# Antibody swaps against a sigma-70 family RNA polymerase sigma factor

The target is a sigma-70 family RNA polymerase sigma factor from Bacillota: MIYSNEEIELTLNLYSIAKSHIDKLNQKKQIERLEDFNKYEKNDYLYYLHIISIVNNWVKELLPDELEIITLRNFEKMSFDLISIHVGYANHSSIIRKYRKIIDKVRKMNDE

The starting antibody Fv, numbered sequentially along each chain (H: heavy, L: light, target unprefixed): VH: EVQLVESGGGLVQPGGSLRLSCAASGFTINYESMNWVRQAPGKGLEWVGEIRYKDKTDTTHYAESVKGRFTISRDDSKNSLYLQMNSLKTEDTAVYYCAREIFEILAKNSGLLDFDPWGQGTTVTVSS VL: DIVMTQTPLSLSVTPGQPASISCKSSQSLLYSWGNTYLNWVLQKPGQSPQRLIYEVSNRASGVPDRFSGSGSGTDFTLKISRVEAEDVGVYYCMQTDTYLTFGQGTKLEIK

Predicted complex (target, then binder):
């Protein structure tokens, strides 16, 4: 698969949202049968599972400091200024450069 | 409740073919990383192969002992995993299990990478 | 390919006594993000494998605290502080980094 850096970022940004929606839909499935979901709920369910599966494969290949940055930035939606303070970088320009390298690394995982 | 149930085992002659099934319930199988593991009588566990979702397609990997003879596939409509076994040998005699890989980013610097659930197994006997 | 080597292959233990199982890998299992995907599974008589320990030392849900795992790099150990009758079965270490590889198994019996 070939992804742009923007598609990588979008997919990463959807991970925590996808997990939250899957949790809600699984709770509803325990109350109702999956077959009782309407077409949109089924489409959402499958889409969120796809997102989760893709991102899980990507994050398994990240270094601990890389995973921390992705978690803070894309999963927890923290600003680069706050991330630089949290992880101890001197300024947000250094964290942005690191982040861009991480996104490029993830994109290259998909260039097969 | 999350479950895997294998079926399709039986007695087959060397050189024959057999298709095993693994029916999943409580989750959607087609986006998971799924594995086949076998256990010969009185022996330990041996990995057979995996199928892993990779955006709109699957990738598969096999142990050298079965490469070229076994094929893993899945059917979204039946929520089932399959193992097609061709050119069977007596050393393929085993109980065959399917297992789902589970992965989770745990809070801070820790990850879960394990297998749950495991099926109950189906027995394949390759004998003259 | 990573080779996982367990010792001993068989262990007979008096109830209440400790047990220790060693697992060695042919390559280091320390990954780039500091995690070590060395797990232990238990196969009780007549049953399928079940989770016991994940990532070297973390007990799976429902596993008693008498089970503990330790180790790093290539050398790993599973310990049972006081063996009970329900602990009988075959213990496998497994690595989950590069596909899936099992040790030969250690059969635990009550003496």
């Amino acid at each position: 698969m070939i992804y742009s850096n923007e598609e990588i970022e979008l997919t990463l940004n959807l991970y925590s949202i996808a997990k939250s929606h899957i949790d809600k839909l699984n709770q509803k499935k325990q109350i109702e049968r999956l077959e009782d979901f309407n077409k949109y709920e089924k489409n959402d369910y499958l889409y969120y599972l796809h997102i989760i599966s893709i991102v899980n494969n990507w994050v398994k290949e990240l270094l601990p400091d890389e995973l921390e940055i992705i978690t803070l930035r894309n999963f927890e939606k923290m600003s680069f200024d706050l991330i630089s303070i949290h992880v101890g970088y001197a300024n947000h320009s250094s964290i942005i450069r690191k982040y861009r390298k991480i996104i490029d690394k993830v994109r290259k995982m998909n260039d097969e | 409740e999350v479950q895997l149930v294998e079926s399709g085992g039986g007695l087959v002659q060397p050189g024959g073919s057999l298709r095993l099934s693994c029916a999943a319930s409580g989750f959607t199988i087609n986006y998971e990383s799924m594995n086949w593991v076998r256990q010969a009588p009185g022996k330990g566990l041996e990995w057979v192969g995996e199928i892993r979702y990779k955006d709109k397609t699957d990738t598969t990997h096999y142990a050298e002992s079965v490469k070229g003879r076994f094929t893993i596939s899945r059917d979204d409509s039946k929520n089932s995993l399959y193992l097609q076994m061709n050119s069977l040998k007596t050393e393929d005699t085993a109980v065959y299990y399917c297992a789902r890989e589970i992965f989770e980013i745990l809070a801070k610097n820790s990850g879960l990478l394990d297998f749950d659930p495991w099926g109950q197994g189906t027995t394949v006997t390759v004998s003259s | 390919d990573i080779v996982m080597t367990q010792t001993p292959l068989s262990l007979s233990v008096t109830p209440g006594q400790p047990a220790s199982i060693s697992c060695k890998s042919s390559q280091s299992l320390l990954y780039s993000w500091g995690n070590t995907y060395l797990n232990w599974v238990l196969q009780k008589p007549g049953q399928s494998p079940q989770r016991l320990i994940y990532e070297v030392s973390n007990r799976a849900s429902g596993v008693p605290d008498r089970f503990s795992g330790s180790g790093s790099g290539t050398d790993f150990t599973l310990k049972i502080s006081r063996v009970e009758a329900e602990d009988v079965g075959v213990y496998y270490c497994m690595q989950t980094d590069t596909y899936l590889t099992f040790g030969q198994g250690t059969k635990l019996e009550i003496k």

Every structure and binding verdict here comes from computation, not experiment.

## 1. H:E104Y

H:E104, in CDR-H3, only grazes the target's K19, and this mutant makes it tyrosine. So here's the deal with H:E104Y: it is predicted to bind worse than the starting design, which remains the baseline. No reliable pose emerges. Perhaps a negative charge suits the nearby lysine better than a bulky ring does.

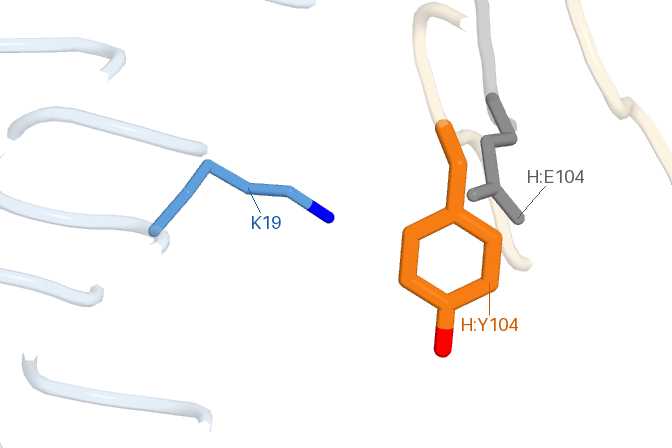
H:E104Y beside K19, with the old side chain gray, the new one orange and the target blue. Only one of the repeated predictions is pictured each time, with dashes for its possible hydrogen bonds; the discussion ignores those that don't recur across predictions.

## 2. H:I105M

Next door, H:I105 rests against Y15, V59 and F75. My guess from the modelling is that H:I105M leaves binding about unchanged, so the baseline stays. Methionine keeps V59 but trades the aromatic residues for L67. Elsewhere, H:K108 gains a salt bridge to E68, and H:D55 stops packing against Y3. The gains and losses may cancel.

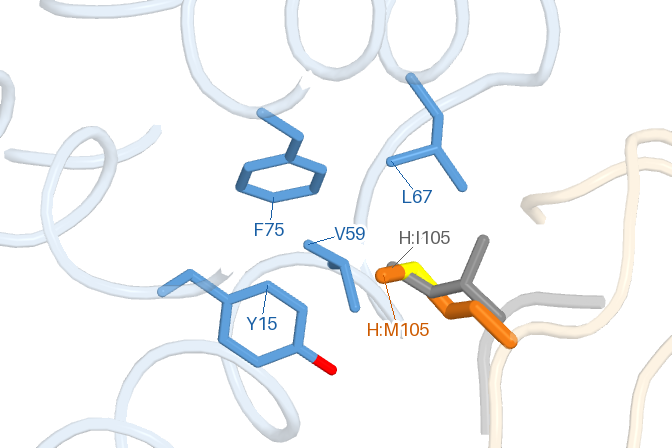
H:I105M among the target's Y15, V59, L67 and F75.

## 3. L:W33L

In CDR-L1, L:W33 leans on the target's L67. Swapping it for leucine likely favors complex formation, by the prediction, and L:W33L joins the baseline. The leucine merely brushes P64, so contacts don't explain the gain. Tryptophan may be too bulky here.

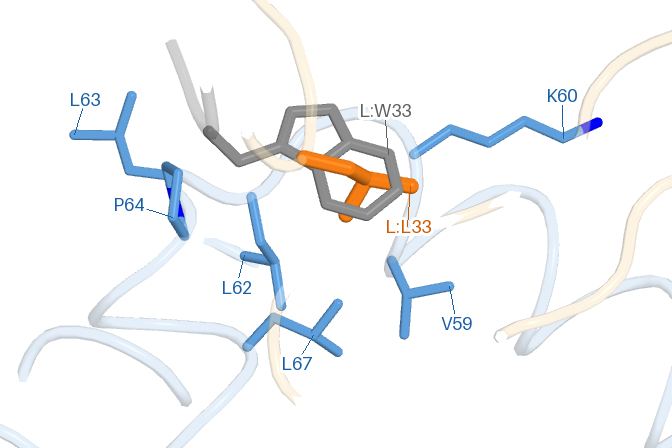
L:W33L near the target's K60, P64 and L67.

## 4. L:L33N

That leucine, with its faint touch on P64, now becomes a similarly sized but polar asparagine. The L:L33N mutation compromises predicted affinity, so leucine stays. Asparagine hydrogen-bonds to the K60 backbone, and the antibody shifts. H:T28 reaches Y45 and L:Y31 reaches E61, but H:R52 loses its hydrogen bond to N57 and H:Y53 leaves I54. The new contacts may not repay the disruption to CDR-H2.

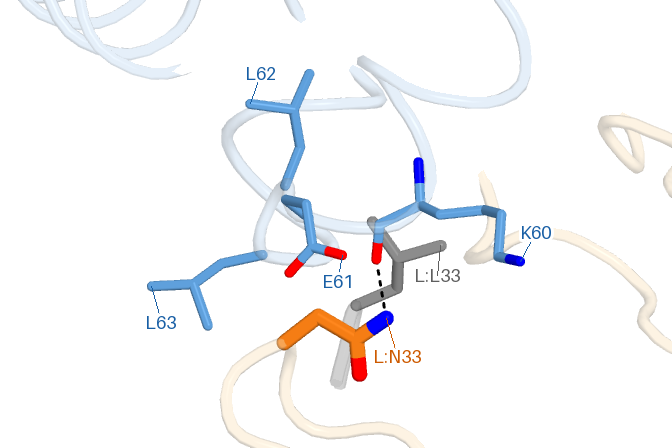
L:L33N near the target's K60 and E61, with the old binder laid onto the new pose.

## 5. H:E104L and L:L33N

This mutant pairs the same asparagine with leucine at H:104, replacing residues that skim P64 and K19, respectively. The predicted affinity conferred by the pair trails far behind the baseline's, and no dependable pose appears. Since L:L33N alone costs less, replacing the glutamate probably adds to the damage.

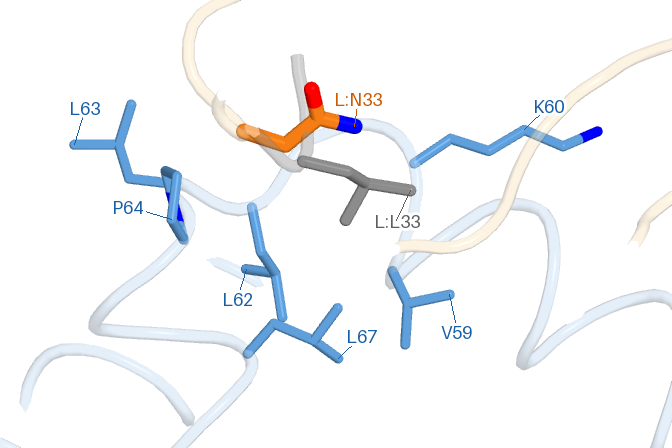
L:L33N near the target's P64 and L67, with the mutant laid onto the earlier pose.

## 6. H:Y53F

In CDR-H2, H:Y53 hydrogen-bonds to H50, nestles against H50, S53 and I54, and makes a backbone hydrogen bond with N57. Phenylalanine removes only its hydroxyl. Here's the deal with H:Y53F: its modelled binding is worse.

The ring still meets H50 and the backbone bond survives, but the other contacts go, as does the hydrogen bond from H:R52 to N57. Although H:T28 picks up Y45 and H:N30 picks up L46, the hydroxyl seems to matter more, perhaps by positioning the ring.

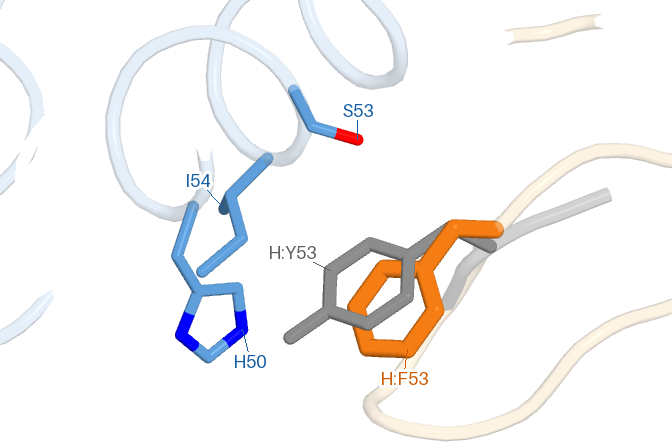
H:Y53F against the target's H50, S53 and I54.

## 7. H:Y31H and H:Y53E

H:Y31, in CDR-H1, covers L46, L49 and H50 and makes a backbone hydrogen bond with S53. It becomes histidine, while H:Y53, its partner on H50, becomes glutamate. My guess from the prediction is that these swaps weaken binding greatly. The antibody cannot be placed with confidence. Smaller, more polar residues may cover this helical surface poorly, though the blame can't be divided.

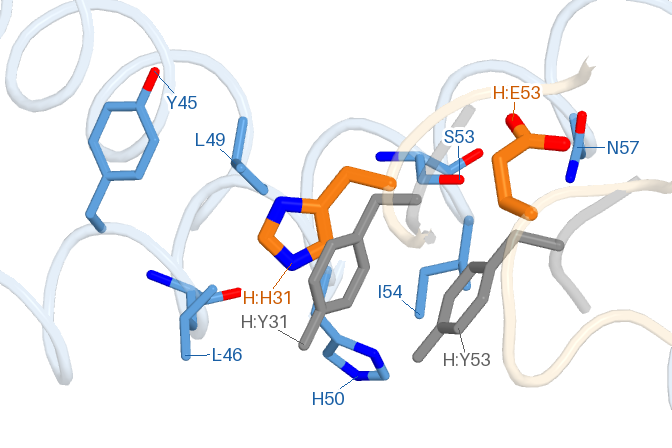
H:Y31H and H:Y53E laid onto the earlier pose, near the target's L46, L49, H50 and I54.

## 8. H:S33T and H:D55P

H:S33, in CDR-H1, just reaches N57. H:D55, in CDR-H2, hydrogen-bonds to Y3 and lies against Y3, H50 and I54. Together, H:S33T and H:D55P likely favor complex formation, as computed, and both enter the baseline.

Threonine lightly touches N57 and K60, while proline keeps H50 and I54 but gives up Y3. H:R52 exchanges its hydrogen bond to N57 for a salt bridge with E61. That bridge or a stiffer loop could explain the gain, but neither swap is tested alone.

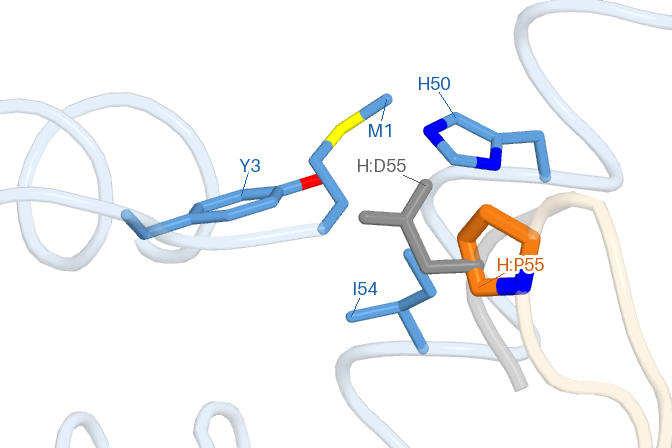
H:D55P beside the target's M1, Y3, H50 and I54.

## 9. H:Y31I

Isoleucine replaces the tyrosine spanning L46, L49 and H50. The H:Y31I mutation compromises modelled affinity. Only the L49 contact and the backbone bond to S53 remain, although H:K54 now meets N110 and hydrogen-bonds to its backbone. A short, branched side chain probably lacks the ring's reach.

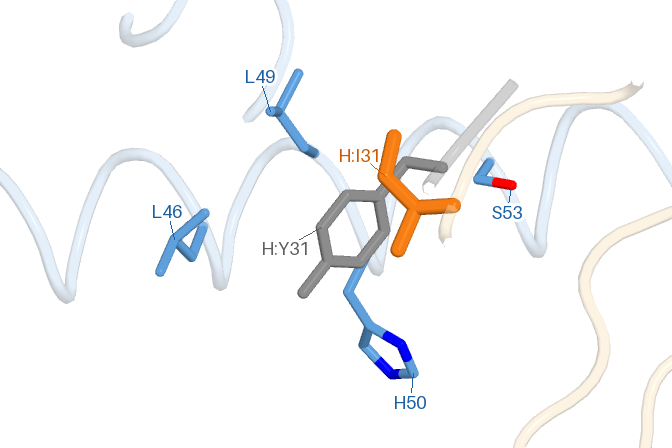
H:Y31I with the target's L46, L49, H50 and S53.

## 10. H:Y31L

Leucine, which branches farther from the backbone, takes the same tyrosine's place over L46, L49 and H50. The expected affinity conferred by H:Y31L trails the baseline's. It holds L49, H50 and the S53 bond but misses L46, suggesting that being hydrophobic is not enough.

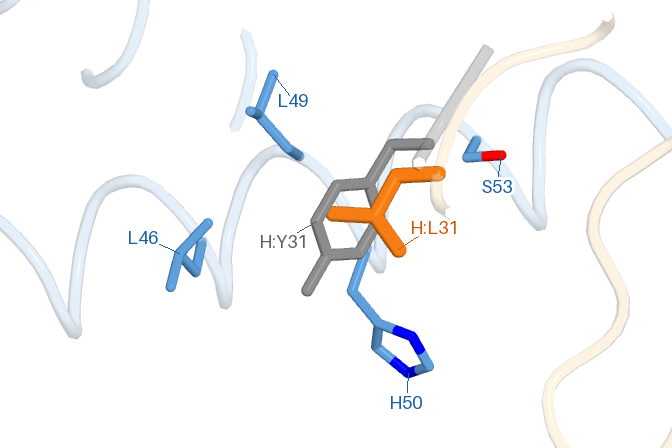
H:Y31L with the target's L46, L49, H50 and S53.

## 11. H:T33R

H:T33, in glancing contact with N57 and K60, becomes a long, positive arginine. So here's the deal with H:T33R: it is predicted to bind far worse. There is no trustworthy pose to inspect, but crowding and repulsion from K60 are both plausible.

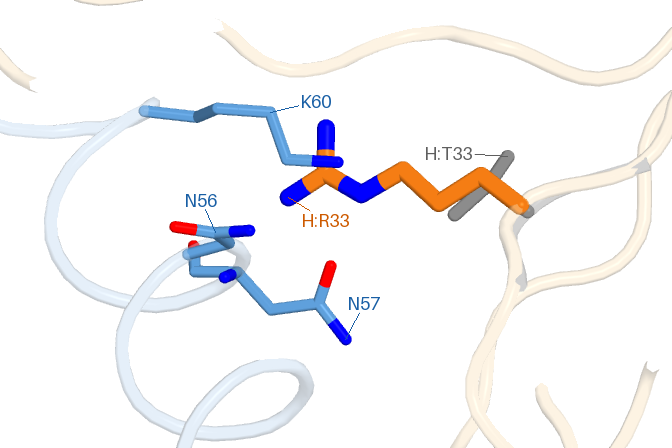
H:T33R laid onto the earlier pose, near the target's N56, N57 and K60.

## 12. H:F103M and H:K108T

In CDR-H3, H:F103 presses against N56, V59 and K60, while H:K108 has no consistent target partner. My reading of the prediction is that H:F103M with H:K108T weakens binding sharply. The pose moves: methionine retains only K60, threonine hydrogen-bonds to K19, and H:R52 settles against N57. Losing the ring is a reasonable suspect, but this mutant can't separate the swaps.

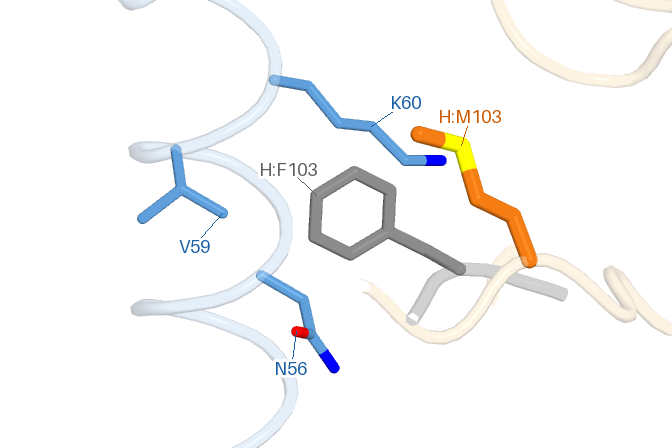
H:F103M against the target's N56, V59 and K60.

## 13. H:T28S and H:Y31H

H:T28 touches L49, sharing it with H:Y31, which also covers L46 and H50. In the modelling, H:T28S with H:Y31H strongly disfavors complex formation. No convincing pose results. Trimming both CDR-H1 residues may uncover L49. Both pairs containing H:Y31H fare very badly, which casts suspicion on histidine without isolating it.

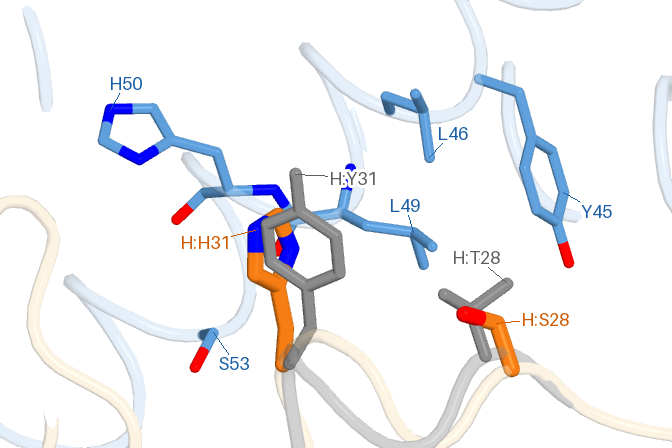
H:T28S and H:Y31H laid onto the earlier pose, near the target's Y45, L46, L49 and H50.

## 14. H:F103Q

Here the phenylalanine lying across N56, V59 and K60 becomes glutamine. The H:F103Q mutation severely compromises predicted affinity and leaves the pose uncertain. This single swap shows that the position matters in its own right, probably because a flexible amide cannot replace a broad nonpolar face.

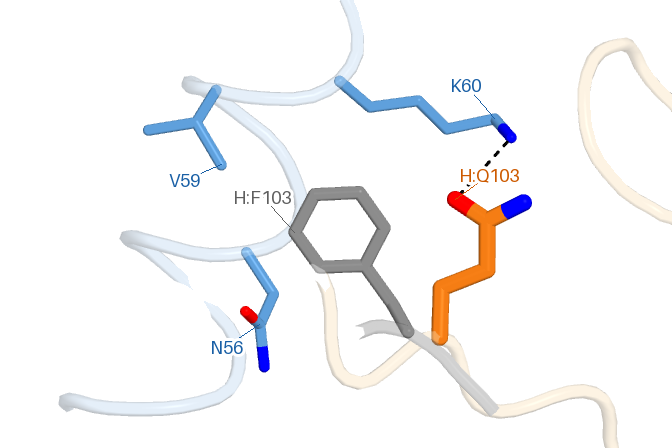
H:F103Q beside the target's N56, V59 and K60.

## 15. H:Y31A

Alanine removes the ring that covers L46, L49 and H50. The computed affinity conferred by H:Y31A falls short of the baseline's. Alanine retains L49, H50 and the S53 bond, while H:N30 takes over L46 and hydrogen-bonds to H50. However, H:P55 loses H50, and H:R52 trades its E61 salt bridge for contact with N57. Neighbors apparently compensate only partly for tyrosine.

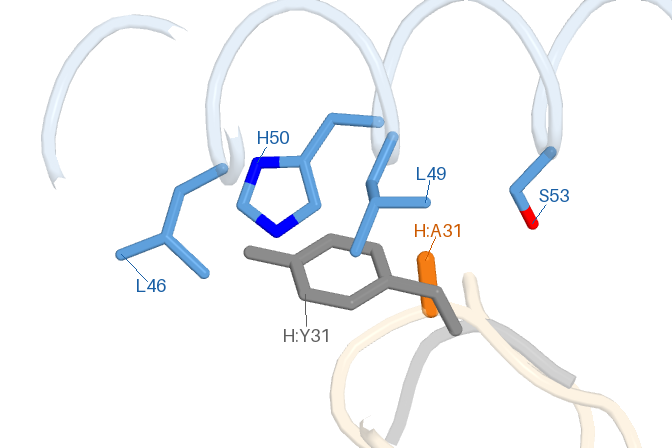
H:Y31A with the target's L46, L49, H50 and S53.

## 16. H:G111I

H:G111, in CDR-H3, has no side chain and no lasting contact with the target. Here's the deal with H:G111I: it is predicted to bind better, and it joins the baseline. Isoleucine lands on L67 and L:L33 sits more firmly against P64, although H:Y53 loses I54. Fuller burial of this nonpolar patch is the likely benefit.

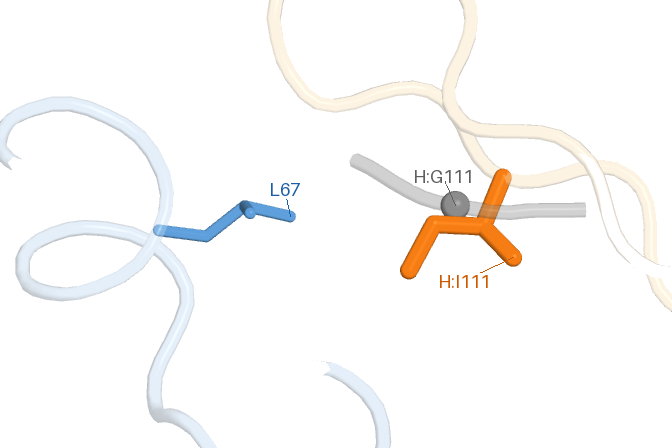
H:G111I beside the target's L67.

## What this target wants

The best design of the series carries L:W33L, H:S33T, H:D55P and H:G111I: VH: EVQLVESGGGLVQPGGSLRLSCAASGFTINYETMNWVRQAPGKGLEWVGEIRYKPKTDTTHYAESVKGRFTISRDDSKNSLYLQMNSLKTEDTAVYYCAREIFEILAKNSILLDFDPWGQGTTVTVSS VL: DIVMTQTPLSLSVTPGQPASISCKSSQSLLYSLGNTYLNWVLQKPGQSPQRLIYEVSNRASGVPDRFSGSGSGTDFTLKISRVEAEDVGVYYCMQTDTYLTFGQGTKLEIK

Its predicted binding is far better than the start's, with moderate confidence in the modelled interface.

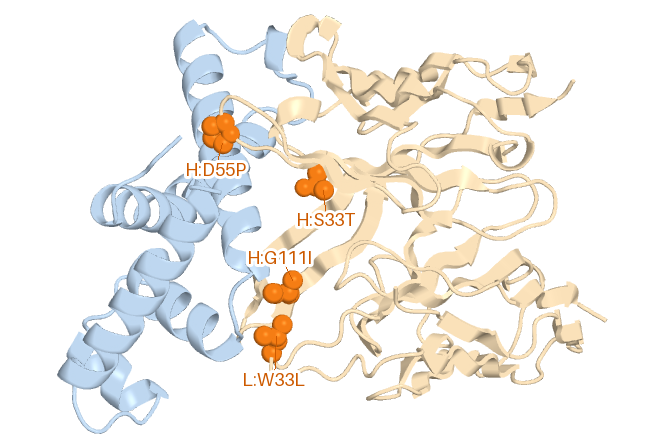
The final complex, with the target pale blue, the binder pale orange and side chains that differ from the start as orange spheres.

The predictions favor aromatic rings along the target's helical surface: tyrosine at H:31 over L49 and H50, tyrosine at H:53 with its hydroxyl bonded to H50, and phenylalanine at H:103 across N56, V59 and K60. They also favor medium-sized nonpolar residues, with leucine at L:33 on P64 and isoleucine at H:111 on L67. At H:105, beside V59, isoleucine and methionine do about equally well. Threonine at H:33 and proline at H:55 are supported only as a pair.

Complementary charges complete the modelled interface: H:E101 pairs with K60, H:E104 with K19 and H:R52 with E61, though only H:E104 is probed by swaps. The predictions argue against removing that charge, replacing the three aromatic residues, putting arginine at H:33, or using tryptophan or asparagine at L:33.